Student: The target is a DivIVA domain-containing protein from Micromonosporaceae: MSRDFVVVLRGYNRAEVDQVVALAEEALASGNSVSQAAARTAISEAGFSVALRGYDRGEVDQELARLLEKLG

The starting antibody Fv, numbered sequentially along each chain, is: VH: QVQLVESGGGVVRPGRSLRLSCAASGFTFSDYWMNWVRQAPGKGLEWVAYIEDDGDHKYYRDSVKGRFTISRDDSKNTLYLQMNSLRTEDTAVYYCARDQEREDPDIPAFFGMDVWGLGTTVTVSS VL: DIVMTQSPLSLSVTPGEPASISCRSSQSLVDEDGDSIVDWYLQKPGHSPQLLIYLASNRYSGVPDRFSGSGSGTEYTLKISRVEAEDVGVYYCMQKYILPLTFGQGTKLEIK

Folding the sequences together gives this model.
């Protein structure tokens, strides 16, 4: 697991972020081109709700950009 | 002696602008997150916007995004709401409200809006 | 947006009798740490709102102990054990879990 995002006040919803990150990591591990395309779409279309306690938005944005680069 | 006092309301035509102010006293204003909440005549409460104690993180309800700007001046202990492109549906009493200060990591955060002003009335009519 | 639905919308109570107001949310308001991020407010006639209960069950400072809050998940309740004349007004639940902050539509409490 590549990410211990810092939890802050009014960050991204943790469950929503975890779901997208998990999808991307599974796609990379499999090497399957269909699942990688789905992960790229999920990251590109991601819109996270802002929760009382959530992940630091900058850290999440940075990690999603990194994953997207790996997905090609 | 903790007190919030709003001002700047008035009667304006649609498309015009108003700037609301909220003067704070009796507490360390810079420690607190601040909200604007409105109430249309005969209606319930509606959250409008809030600003974090850092003055940088700002959040708005969708119907006011791009038209309203929340801001704060900690040197003057004052919260502001700049309201542009006003519409008739913006007619309401506007309250400022103090959200509780940021807590340390060992205590639950954000215990609601514990201090409210008396409100200032904005009427948008043609 | 999280929708908060209050029931009843209006309540008429004999002084000294209990009252109960419910609030249902369109999704869970329990955060990942187990806290229920729900407040209750009272707006007395002609006044601005005042905080009664925070985090579903904690009374704000100075609020009489006849007020209590409970609930979890999507169901929350405010109870007044013995209603007094000063309790008249409109009661609102509010969620602070997910932005935007959203209120219930209000419950008007009157004395018979």

Tutor: Every structure and every effect on binding here is computed, not measured.

Student: The first trial combines light-chain D31E and I98W. D31 forms a salt bridge with target R53, and I98 rests against target A51. Rate the pair: helps, hurts, or neutral?

Tutor: Hurts, by prediction, so the starting design remains the incumbent. The variant has no reliable pose. A longer acid may fit R53 less well, or tryptophan may crowd A51, but the effects cannot be separated.

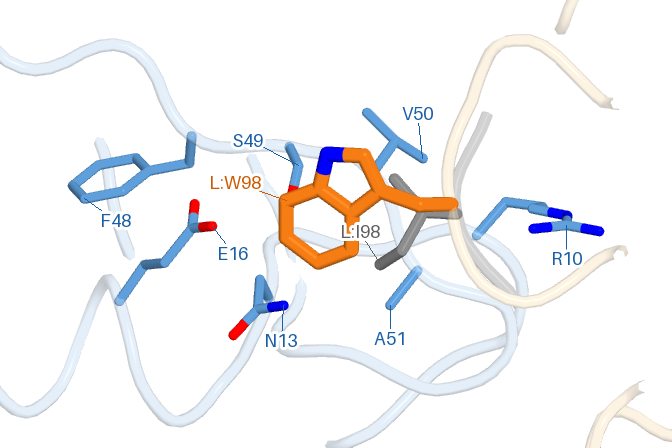
Light-chain I98W overlaid on the earlier pose, with the old side chain gray, the new one orange, and target residues including S49, V50 and A51 blue. Only one of the repeated predictions is pictured each time, with dashes for its possible hydrogen bonds; some don't hold up in repeat predictions, and the text doesn't count them.

Student: Heavy-chain F110 lies against target L9 and L52, and light-chain I98 against target A51. For F110L with I98S, which way does binding move?

Tutor: Downward: predicted binding deteriorates. The new contacts are uncertain, but both substitutions shrink side chains that meet nonpolar target residues, so lost hydrophobic contact is plausible.

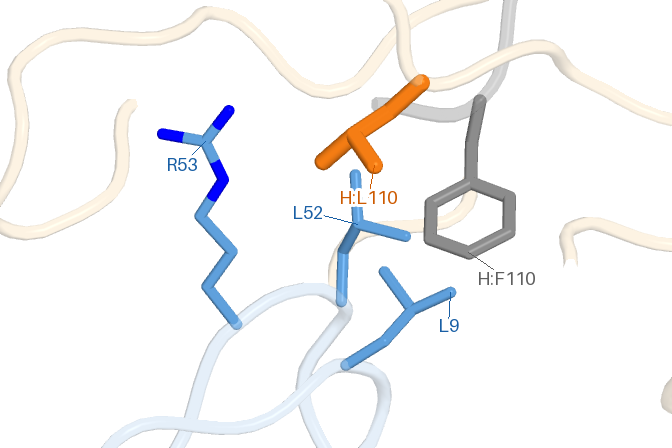
Heavy-chain F110L with target L9, L52 and R53.

Student: Light-chain D31 pairs with target R53, while light-chain L99 touches target R10 and V50 and hydrogen-bonds to V50, backbone to backbone. Tell me if D31Q with L99Y compromises binding.

Tutor: Yes, modelled binding is compromised, and no dependable pose emerges. Glutamine gives up the charge facing R53, and tyrosine may be too large beside the paired backbones. Either could be responsible.

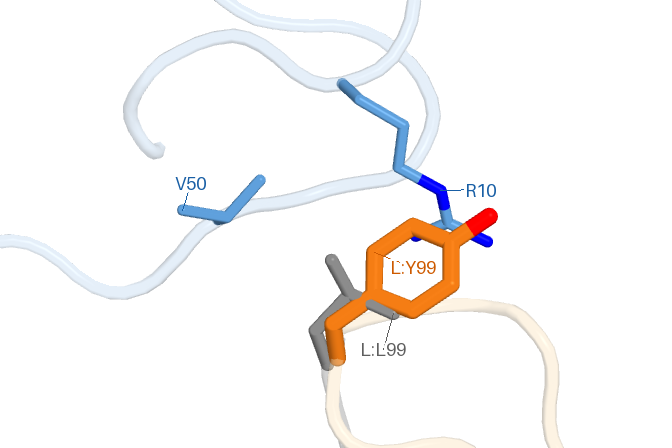
Light-chain L99Y overlaid on the earlier pose, with target R10 and V50.

Student: Light-chain D35 also forms a salt bridge with target R53. Is binding lower or higher after D35K alone?

Tutor: Lower, in the prediction. The variant cannot be placed with confidence, but the likely cause is charge reversal: a positive lysine replaces an acid that attracts the positive arginine.

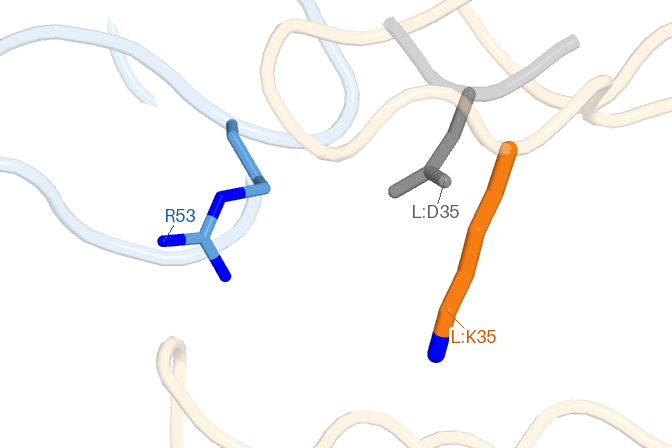
Light-chain D35K with target R53.

Student: Heavy-chain H57 only grazes target R57, and light-chain L99 sits against target R10 and V50. How do you rate H57D with L99V?

Tutor: Neutral, as computed, so neither is kept. Aspartate still just brushes R57, while valine preserves leucine's contacts, including the backbone hydrogen bond. Heavy-chain Y59 also gains contact with target R10. A smaller aliphatic side chain seems tolerated at light-chain 99.

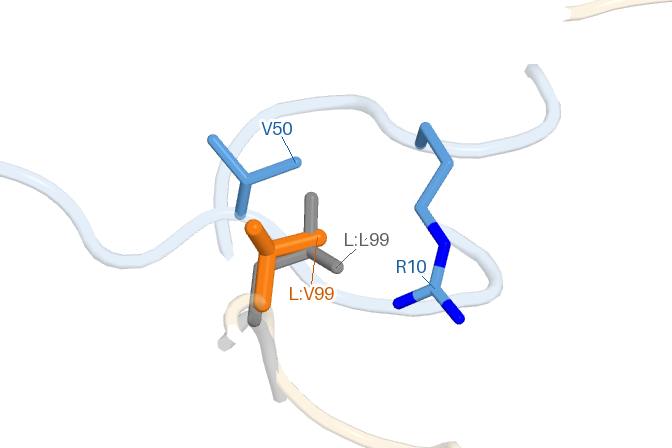
Light-chain L99V with target R10 and V50.

Student: Light-chain K96 hydrogen-bonds through its backbone to target R10. For K96W, what is the direction of any change?

Tutor: Downward: binding is expected to weaken, and there is no trustworthy pose to inspect. A backbone bond needs no particular side chain, but a bulky indole may distort the loop that presents it.

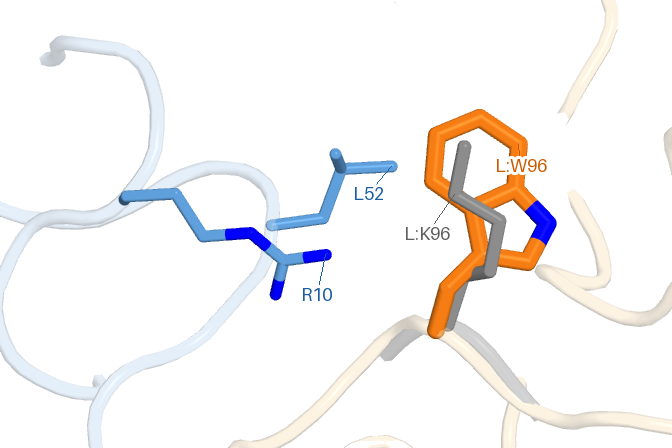
Light-chain K96W overlaid on the earlier pose, with target R10 and L52.

Student: Heavy-chain A109 makes no consistent contact with the target. Does A109Y compromise binding?

Tutor: No, predicted binding is intact but about the same, so the incumbent stays. Tyrosine finds no lasting partner either, and heavy-chain F110 loses contact with target L9. The added ring appears to offer the interface little.

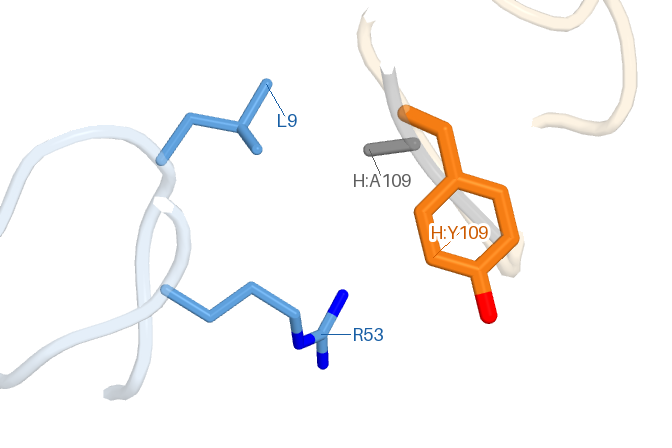
Heavy-chain A109Y with target L9 and R53.

Student: Heavy-chain W33 lies against target L9 and R10, while heavy-chain F111 has no stable target contact. Is binding lower or higher after W33F with F111L?

Tutor: Higher, by prediction, and this variant becomes the incumbent. F33 keeps the contact with L9 but not R10, and L111 does not steadily engage the target. The contacts do not explain the gain. Smaller side chains might let the loops settle better, but neither substitution can be credited alone.

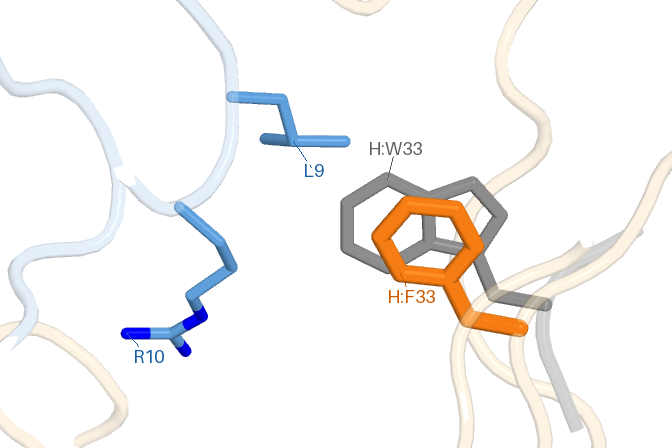
Heavy-chain W33F with target L9 and R10.

Student: Light-chain E32 rests against target R14 and forms a salt bridge with it. Light-chain D33 bridges to target R14 and R53 and also leans on R53. Does E32D with D33Q help, hurt, or do neither?

Tutor: It hurts modelled binding relative to the new incumbent, and the pose is unresolved. Removing the charge between the arginines is a plausible cause, though shortening residue 32 may also matter.

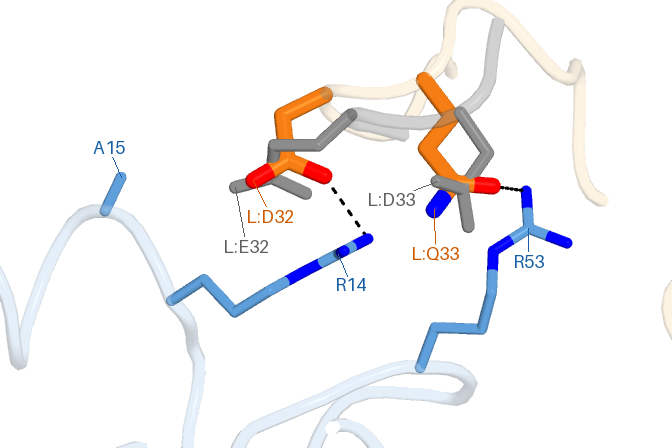
Light-chain E32D and D33Q with target R14, A15 and R53.

Student: Now take heavy-chain H57D, at the fringe of target R57, with light-chain D33Y, which replaces that same partner of target R14 and R53. Which way does binding go?

Tutor: Sharply downward in the prediction, with no convincing pose. H57D appears in an earlier neutral pair, so suspicion falls on D33Y, which removes the charge and adds bulk. This trial does not isolate it, however.

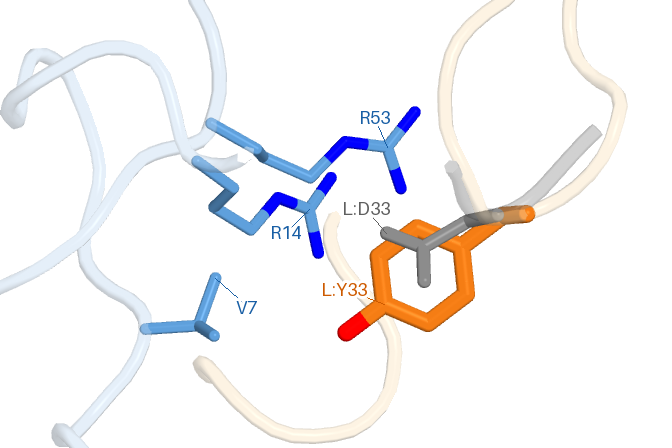
Light-chain D33Y overlaid on the earlier pose, with target V7, R14 and R53.

Student: Light-chain I98 touches target A51, and light-chain L99 touches target R10 and V50, bonding to V50's backbone. Tell me if I98Y with L99W compromises binding.

Tutor: Yes, predicted binding is severely compromised. No contacts can be assigned reliably, but adjacent large aromatics may keep this loop from approaching closely enough to pair with the target's backbone.

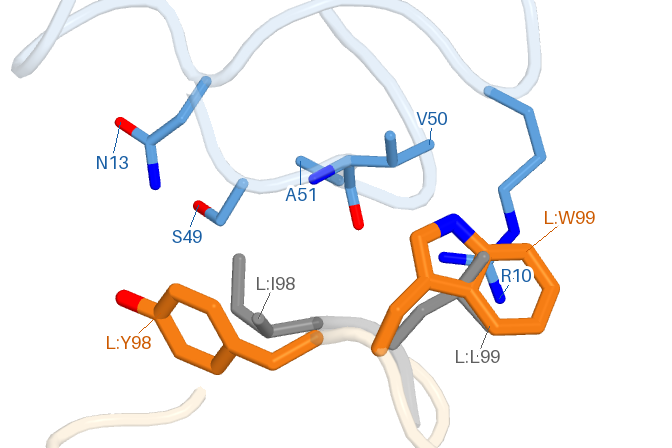
Light-chain I98Y and L99W overlaid on the earlier pose, with target R10, V50 and A51.

Student: Heavy-chain Y50 rests on target R10, and heavy-chain L111 has no regular target partner. Is binding lower or higher after Y50W with L111M?

Tutor: Neither; computed binding is essentially the same, and the incumbent stands. Tryptophan still meets R10, and methionine makes no persistent contact. Either aromatic ring seems able to support the arginine.

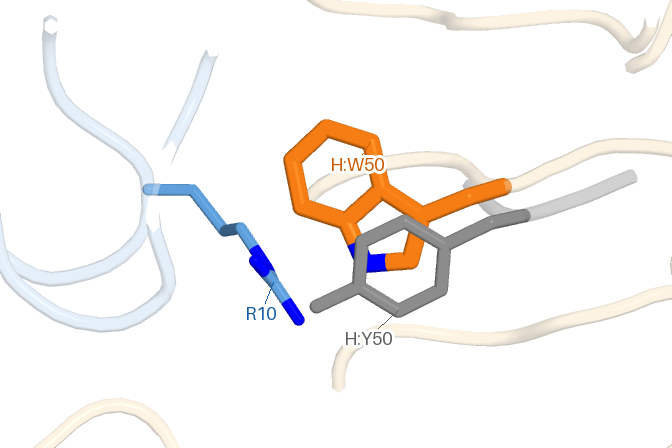
Heavy-chain Y50W with target R10.

Student: Heavy-chain A109 lacks a stable target contact, while light-chain E32 touches target R14 and pairs with its charge. Rate A109P with E32Y.

Tutor: Helps, according to the prediction, and both are carried forward. Y32 lies against target R14 and A15 and hydrogen-bonds to target D18, all in a helix. P109 has no consistent contact. Elsewhere, heavy-chain Y59 gains contact with target R10, and heavy-chain E52 loses a salt bridge with target R57. Tyrosine's broader reach may outweigh its lack of charge, or proline may stiffen its loop usefully; the credit cannot be divided.

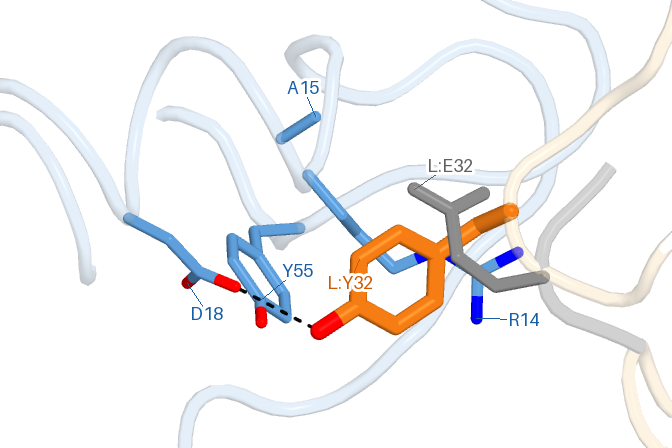
Light-chain E32Y with target R14, A15, D18 and Y55.

Student: Heavy-chain E101 has no lasting hold on the target, and light-chain K96 bonds through its backbone to target R10. For E101K with K96A, indicate the direction of any change.

Tutor: Downward: modelled binding deteriorates, so both are dropped. A96 keeps the backbone bond, K101 skims target L9, and heavy-chain Y59 loses contact with R10. Lysine at 101 may suit this arginine-rich surface poorly, or the K96 side chain may help support the binder's loops.

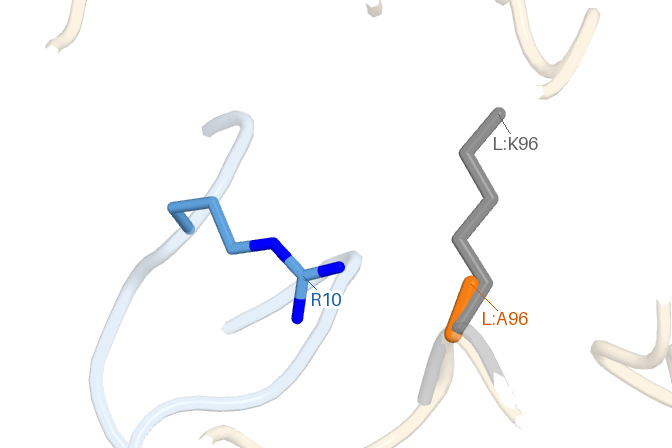
Light-chain K96A with target R10.

Student: Heavy-chain G112 makes no regular contact with the target. Does G112E compromise binding?

Tutor: It doesn't; it greatly strengthens predicted binding, giving a new incumbent. E112 has no stable target contact itself, but other contacts shift. Heavy-chain F33 moves from target L9 to R10, heavy-chain E52 regains its salt bridge with target R57, and heavy-chain H57 settles against that arginine. Heavy-chain Y59 loses target R10, and light-chain I98 loses target S49. The effect is presumably indirect: replacing glycine may reshape the loop, and negative charge may complement the basic site.

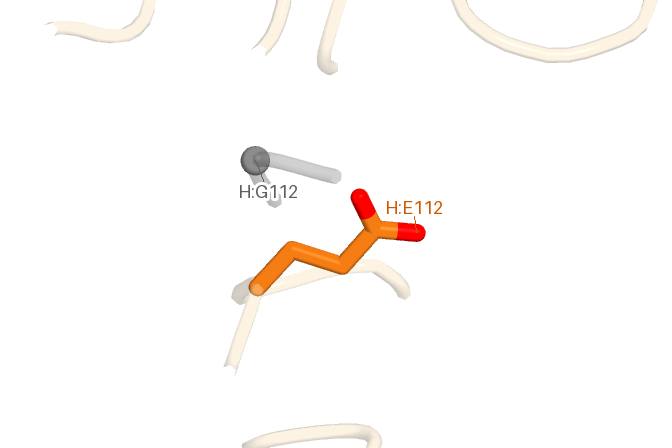
Heavy-chain G112E, with no target residue close enough to be drawn.

Student: Which design is best overall?

Tutor: The one carrying heavy-chain W33F, A109P, F111L and G112E with light-chain E32Y. It is predicted to bind far better than the start, with moderate confidence in its interface: VH: QVQLVESGGGVVRPGRSLRLSCAASGFTFSDYFMNWVRQAPGKGLEWVAYIEDDGDHKYYRDSVKGRFTISRDDSKNTLYLQMNSLRTEDTAVYYCARDQEREDPDIPPFLEMDVWGLGTTVTVSS VL: DIVMTQSPLSLSVTPGEPASISCRSSQSLVDYDGDSIVDWYLQKPGHSPQLLIYLASNRYSGVPDRFSGSGSGTEYTLKISRVEAEDVGVYYCMQKYILPLTFGQGTKLEIK

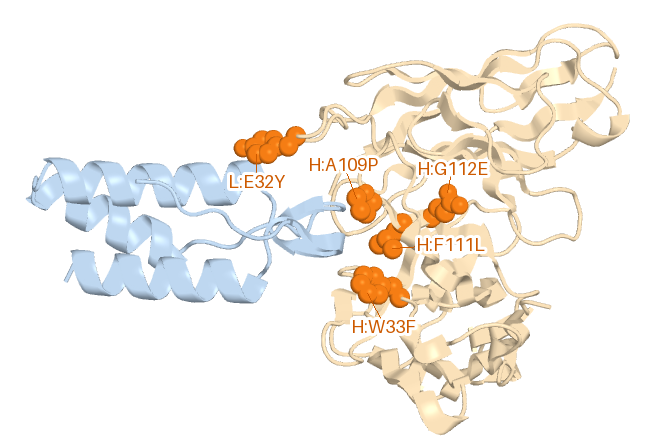
The final complex, with the target pale blue, the binder pale orange and side chains that differ from the start as orange spheres.

Student: What does this target want from a binder?

Tutor: The predictions favor acids facing its arginines: light-chain D31, D33 and D35 around target R53, with D31 and D33 also reaching R14, and heavy-chain E52 at target R57, supported by heavy-chain H57 and Y59. They favor aromatics at heavy-chain 33 and 50 against target R10, and accommodate light-chain Y32 along the target's helix.

Target L9 and L52 call for nonpolar cover. In the final model, heavy-chain L111 meets both, heavy-chain P109 meets L9, and light-chain I37 meets L52, while the backbones of heavy-chain P108 and P109 bond to target R53. P109 and L111 show no steady contacts when first introduced, and glutamate is favored at heavy-chain 112 without any, so residues in this loop can matter before their contacts suggest it.

Light-chain K96, Y97 and L99 supply backbone hydrogen bonds to target R10, V50 and L52, and the predictions favor keeping aliphatic side chains at light-chain 98 and 99. They disfavor tryptophan at light-chain 96 and lysine at light-chain 35. Less certainly, because the substitutions come in pairs, they also disfavor large aromatics at light-chain 98 and 99 and replacing the aspartates at light-chain 31 and 33.